Biochemist: The site centres on an arginine in one of the target's helices, faced by acidic side chains from the binder. The target is the ribosomal protein S18 acetylase RimI from Bacillota, and the binder is a 66-residue minibinder.

Target sequence: MDKKMIEIRDCDNYEAAKELILEYSKMKGAEECFKSLDKELADLEVFYQGGALLLGYEGENPVATIAIRRIDDQVAEAKRLYIKPEYRGRGYARHMLHALLDQSRKLGFTEVRFTTKPKVMSIGYALYKRMGFEELENKEGTVWMRMELYKRRHL

Starting binder: MTKEERFEAILNFAEKEGGQKLDVENLEEFREDVKIILKVNGMKPLTDEELDELYELYLERKREAQ

The two are predicted to dock like this:
Amino acid sequence: MDKKMIEIRDCDNYEAAKELILEYSKMKGAEECFKSLDKELADLEVFYQGGALLLGYEGENPVATIAIRRIDDQVAEAKRLYIKPEYRGRGYARHMLHALLDQSRKLGFTEVRFTTKPKVMSIGYALYKRMGFEELENKEGTVWMRMELYKRRHL
Amino acid sequence: MTKEERFEAILNFAEKEGGQKLDVENLEEFREDVKIILKVNGMKPLTDEELDELYELYLERKREAQ
């Protein structure tokens, strides 16, 4: 059985990225995450300056986004992980997260953070835990997750 | 609720929660993820044997969806 592949690279098509982010913003339960959507969509390149916006392609079809927003010189925030519904269940979420971690390292960050709500997004939460993200804090069901990008392997 | 009904409920839940789909490559990942999902949602845990049986059903459903 042939496995379809996703190719992930720095955004080279901001129109497609805007469409995917807009599609994500219309998902049930996503409204709180997009309070400044107009500002973000006005200029995606400026909005993610100091970080990165990545697109995932299946063939020539842009099907996924993920973004790195700079918090400071050491800490990046992961944002906008979205995969079009028709392309879910194919391993792409893990691949997008790995690409984000790799790009965060290349940009010089030592830590990635993001928020999630485990009781609403428990499938994603399980994936994050399996990938090695740890809980920093839990406030009223919203959890900050973090990963150290340069963990010392025991030598 | 029978074991089979529980299995179907878990798989339907895993396929539809918040627009996400379960995405694992092997049994170890499946066990780890399902244990977390059950715990977070306050659902009765499965034994390792039940998880292995559920994984076979998951694979069958994934093949049928292609």

Structural biologist: That arginine is the target's R130, and R94 lies nearby. The binder's second helix runs along the target helix from S122 to R130, while a binder loop reaches toward R88 and R94. All structures and effects here come from computation, not from experiment.

Biochemist: If we introduce Q20K and I36L, should we expect the binder to improve?

Structural biologist: No, expect a large decline. In the binder's loop, Q20 rests on the target's M121 and I123 and hydrogen bonds to the G124 backbone. Lysine only grazes L81, R88 and I123. L36, in the second helix, keeps the contacts with Y125, A126 and K129. That makes the lysine the likelier culprit, though the mutations aren't separated.

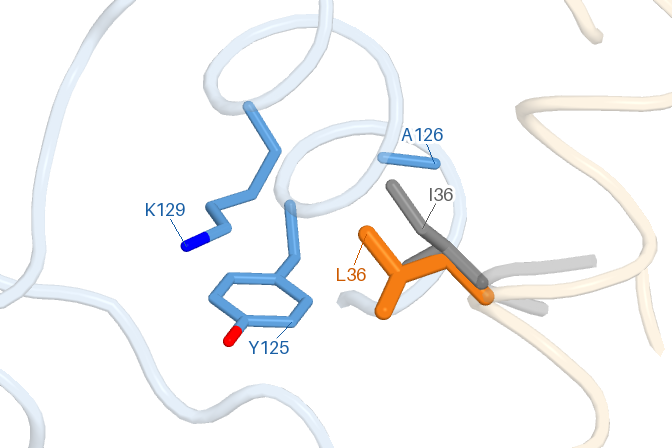
I36L beside the target's Y125, A126 and K129, with the old side chain gray, the new one orange and target residues blue. In every panel, a dashed line is a polar contact in that particular model; the discussion ignores those that don't recur across predictions.

Biochemist: Would E29D with N41P be expected to raise or lower binding?

Structural biologist: Lower it sharply, the prediction says. In the second helix, E29 forms salt bridges with the target's R94 and R130, and N41 hydrogen bonds to S122. The mutant can't be placed reliably on the target. Aspartate may fall short of the arginines, or proline may disturb the helix.

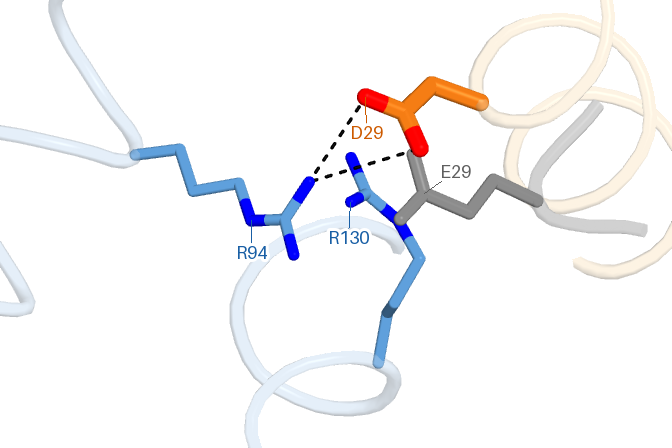
E29D with the target's R94 and R130.

Biochemist: Does E25Q improve complementarity at the interface?

Structural biologist: No, predicted binding is essentially unchanged. This loop residue still lies against the target's R94, with a hydrogen bond replacing the salt bridge, so its charge seems dispensable. The starting design remains the current lead.

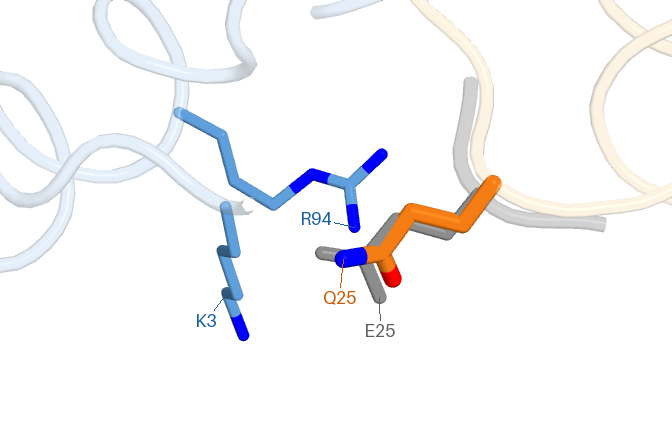
E25Q with the target's K3 and R94.

Biochemist: Do A14L and I36T together push the predicted affinity up or down?

Structural biologist: Up, by prediction, and this design becomes the current lead. L14, in the first helix, only brushes the target's I123, as alanine does. The smaller T36 keeps Y125 and A126 but lets go of K129. Meanwhile the binder's D23 leaves G89 and the G91 backbone, gaining a salt bridge and a hydrogen bond with R94. That shift may explain the gain, but neither mutation can take the credit alone.

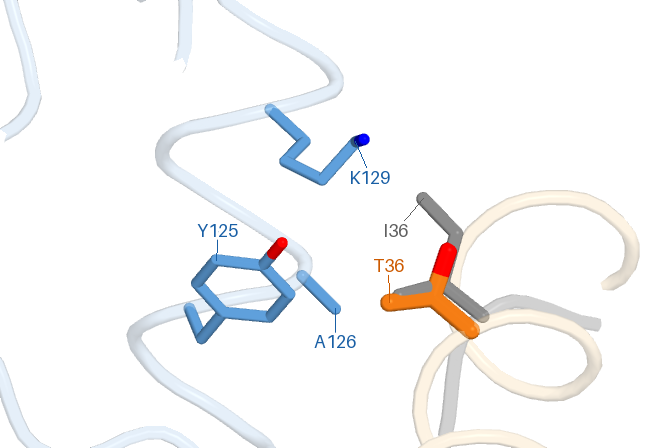
I36T with the target's Y125, A126 and K129.

Biochemist: What happens to modelled binding when that lead carries E17Y and V40S?

Structural biologist: It probably deteriorates a great deal. From the loop, E17 touches the target's M121, S122 and I123 and hydrogen bonds to the last two, including their backbone at the start of the helix. Tyrosine keeps only a contact with S122. V40, in the second helix, sits against P118, K119 and Y125, whereas serine hardly reaches the target. Either loss could contribute.

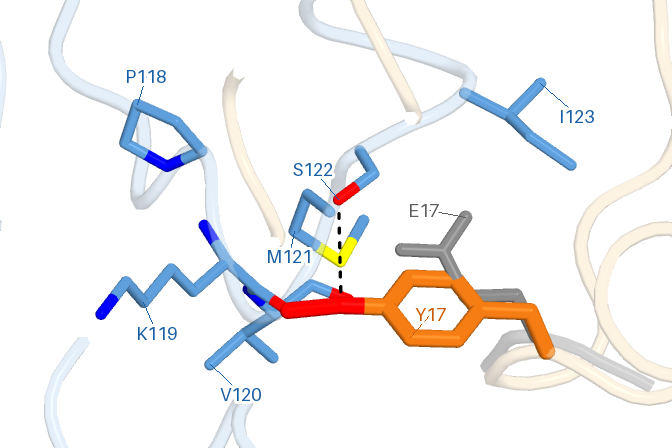
E17Y with the target's P118 to I123.

Biochemist: With E17W and V24D, should we expect an improvement?

Structural biologist: No, expect a steep decline, with no dependable bound arrangement. Tryptophan may be too bulky for the place E17 occupies beside the target's S122. V24 only skims R94 and R130, but aspartate there adds charge to an already acidic binder loop. I can't tell which matters more.

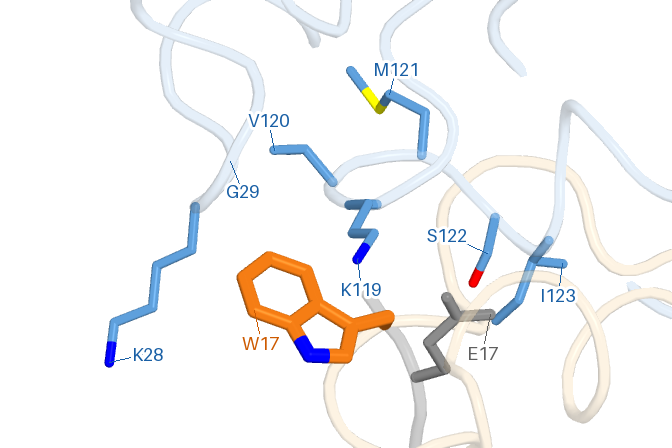
E17W with the target's K28, G29 and K119 to I123.

Biochemist: Relative to the current lead, would I37T be expected to raise or lower binding?

Structural biologist: It is predicted to lower it. I37, in the second helix, fits against the target's S122, I123 and A126. Threonine is smaller and more polar and makes only glancing contact with them, which suggests this patch needs a well-fitted hydrophobic side chain.

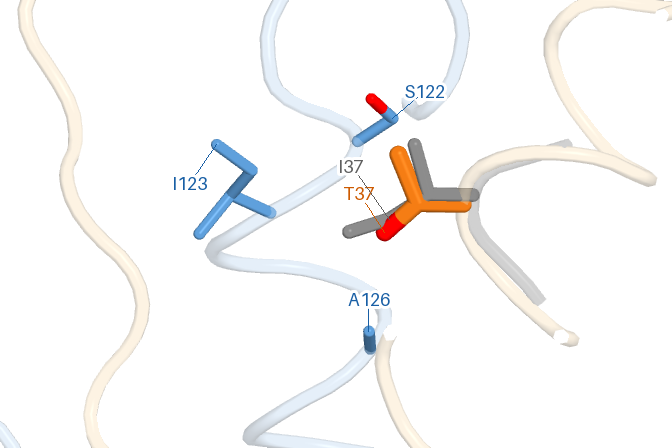
I37T with the target's S122, I123 and A126.

Biochemist: Does E17T give a better fit to the target?

Structural biologist: No, computed binding stays about the same. Threonine touches only S122 and gives up the glutamate's hydrogen bonds, and the binder's D23 and V40 lose some contact too. The contacts don't explain that tolerance, but those bonds appear not to be essential.

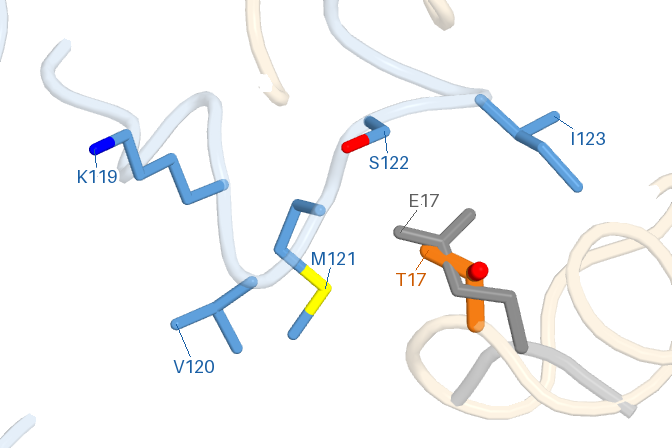
E17T with the target's K119 to I123.

Biochemist: I'd welcome your opinion on whether E32L pushes the computed affinity up or down.

Structural biologist: Neither direction, the prediction suggests. E32, in the second helix, leans on the target's R130 without forming a salt bridge. Leucine does likewise, so the contact seems to need no charge.

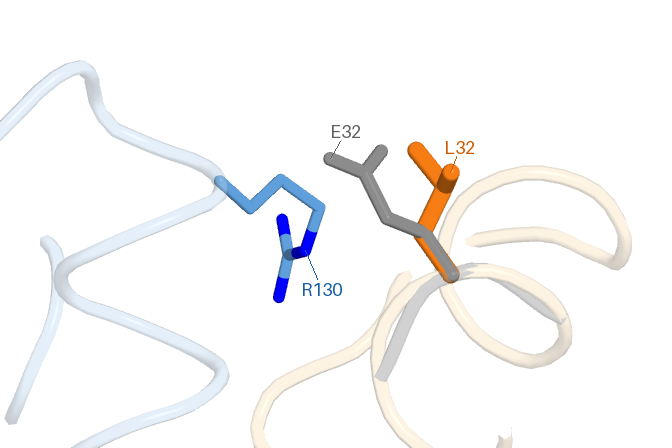
E32L with the target's R130.

Biochemist: What happens when the binder carries I37P and N41S?

Structural biologist: Predicted binding falls a long way. P37 keeps the target's S122 and I123 but loses A126, and S41 no longer makes the hydrogen bond to S122. The binder's V40 also leaves P118 and Y125, which would fit proline distorting the helix, although the serine may share the blame.

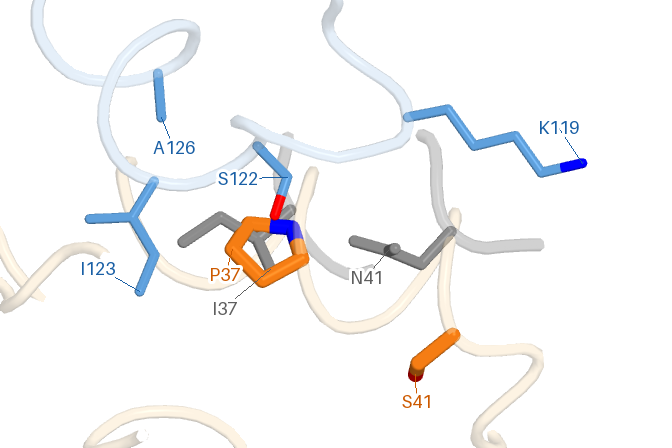
I37P and N41S with the target's K119, S122, I123 and A126.

Biochemist: If we introduce D33L, should the binder improve?

Structural biologist: No, expect a decline. Leucine keeps this helix position against the target's A126 and R130 but can't form the aspartate's salt bridge with R130. The binder's loop also shifts, with L22 leaving I123 and D23 loosening from R94 toward G89 and R90. Both changes plausibly cost something.

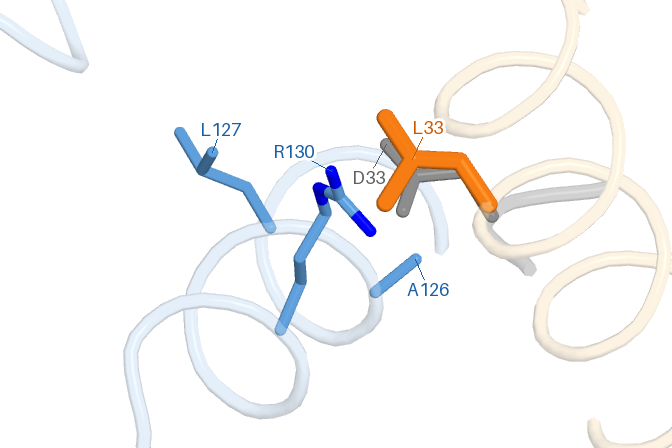
D33L with the target's A126, L127 and R130.

Biochemist: Would G18P be expected to raise or lower binding?

Structural biologist: Raise it, as modelled, so it joins A14L and I36T in the current lead. Glycine lightly touches the target's M27 and R88, and proline just as lightly touches K28, V120 and M121. The binder's Q20 trades its I123 contact and G124 backbone bond for a hydrogen bond to Y128. With so little direct contact, I infer that proline helps by restricting the loop to a useful shape.

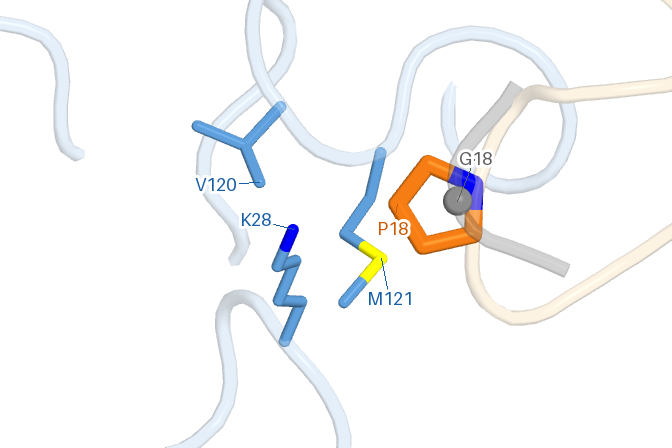
G18P with the target's K28, V120 and M121.

Biochemist: Does D33E improve complementarity?

Structural biologist: No, predicted binding worsens greatly. Glutamate still touches the target's A126 and R130 and keeps the salt bridge. However, the binder's Q20 loses its bond to Y128, and D23 loses its salt bridge with R94. The longer side chain may shift how the binder sits. Taken with leucine, this suggests that both length and charge matter here.

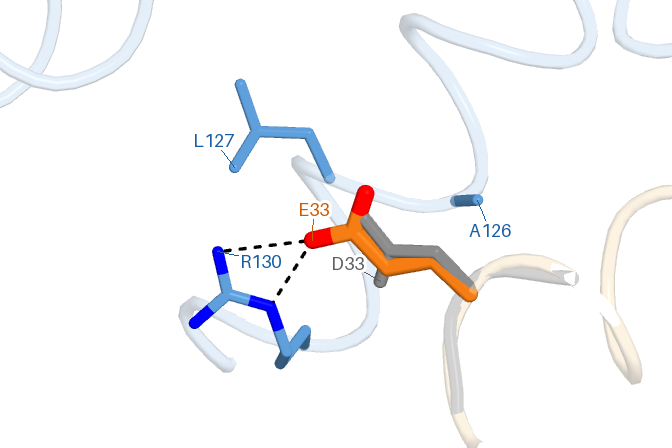
D33E with the target's A126, L127 and R130.

Biochemist: Which way are F13R and E17K expected to push affinity?

Structural biologist: Far down, as modelled. F13, in the first helix, just grazes the target's S122, and arginine makes no lasting contact. K17 bonds to the K119 backbone instead of S122 and I123. The binder's Q20 and N41 also lose their bonds to Y128 and S122. Positive charge may suit the start of the target helix poorly, but losing the phenylalanine could also unsettle the binder's fold.

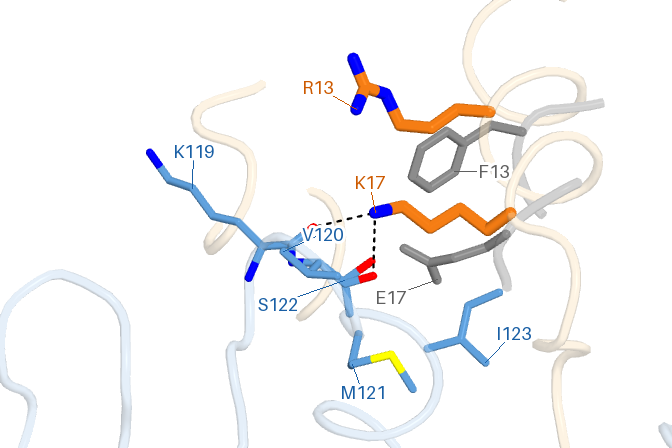
E17K and F13R with the target's K119 to I123.

Biochemist: What happens to predicted binding with E17F and I37L?

Structural biologist: It probably deteriorates. F17 lies against the target's V120, S122 and I123 without hydrogen bonding. L37 keeps S122 but loses I123 and A126, so isoleucine's shape may matter as well as its hydrophobicity. The binder's L14 also leaves I123, and Q20 swaps Y128 for backbone bonds to V120 and I123. The cost can't be divided between the mutations.

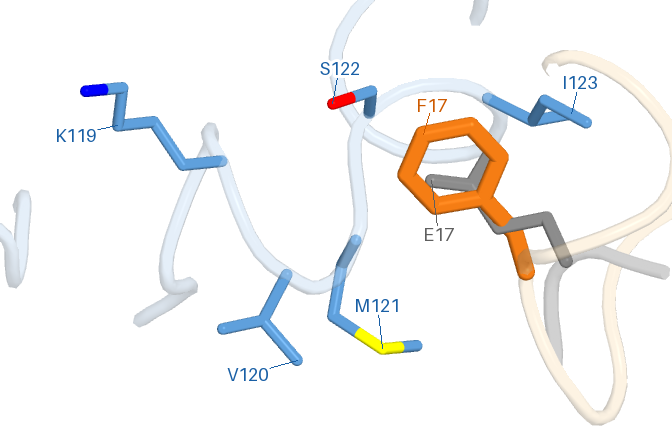
E17F with the target's K119 to I123.

Biochemist: If we introduce K35R, should we expect an improvement?

Structural biologist: No, expect no meaningful change. Neither side chain at this second-helix position stays in contact with the target, and the charge is the same.

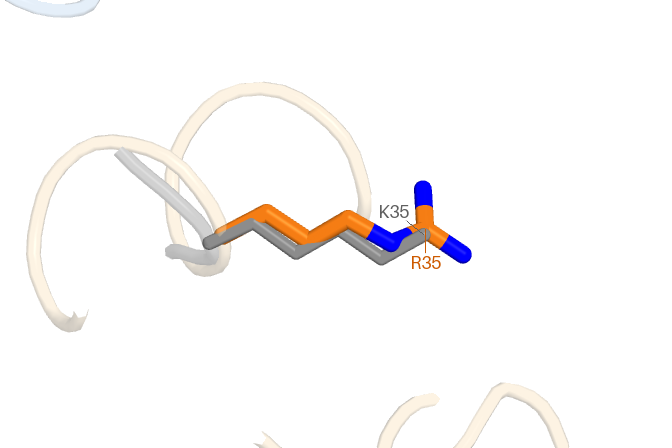
K35R, with no target residue close enough to be drawn.

Biochemist: Which design comes out best overall?

Structural biologist: The one carrying A14L, G18P and I36T. It is predicted to bind far better than the starting design, and its interface is modelled with confidence.

Final binder: MTKEERFEAILNFLEKEPGQKLDVENLEEFREDVKTILKVNGMKPLTDEELDELYELYLERKREAQ

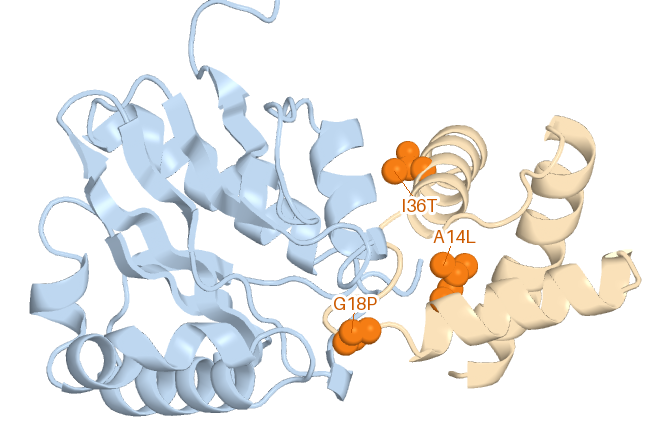
The final complex, with the target pale blue, the binder pale orange and the side chains that differ from the start as orange spheres.

Biochemist: So what does this target want from a binder?

Structural biologist: The predictions favor acidic side chains facing the target's R94 and R130. The binder's D23 meets R94, E29 spans both, and D33 meets R130, where the short aspartate beats both glutamate and leucine. Positions 25, 32 and 35 look more forgiving.

Along the target's helix, they favor the binder's I37 against S122, I123 and A126. The best design also keeps V40 against P118, K119 and Y125, and N41 bonded to S122, and it has L14 beside I123 and T36 against Y125 and A126, though none of these four is changed on its own. In the loop, they favor proline at 18, with Q20 reaching Y128, and glutamate or threonine at 17.

They argue against threonine at 37 and, with the caveat that these come only in paired mutations, against aromatic residues or lysine at 17, lysine at 20, and proline in the second helix.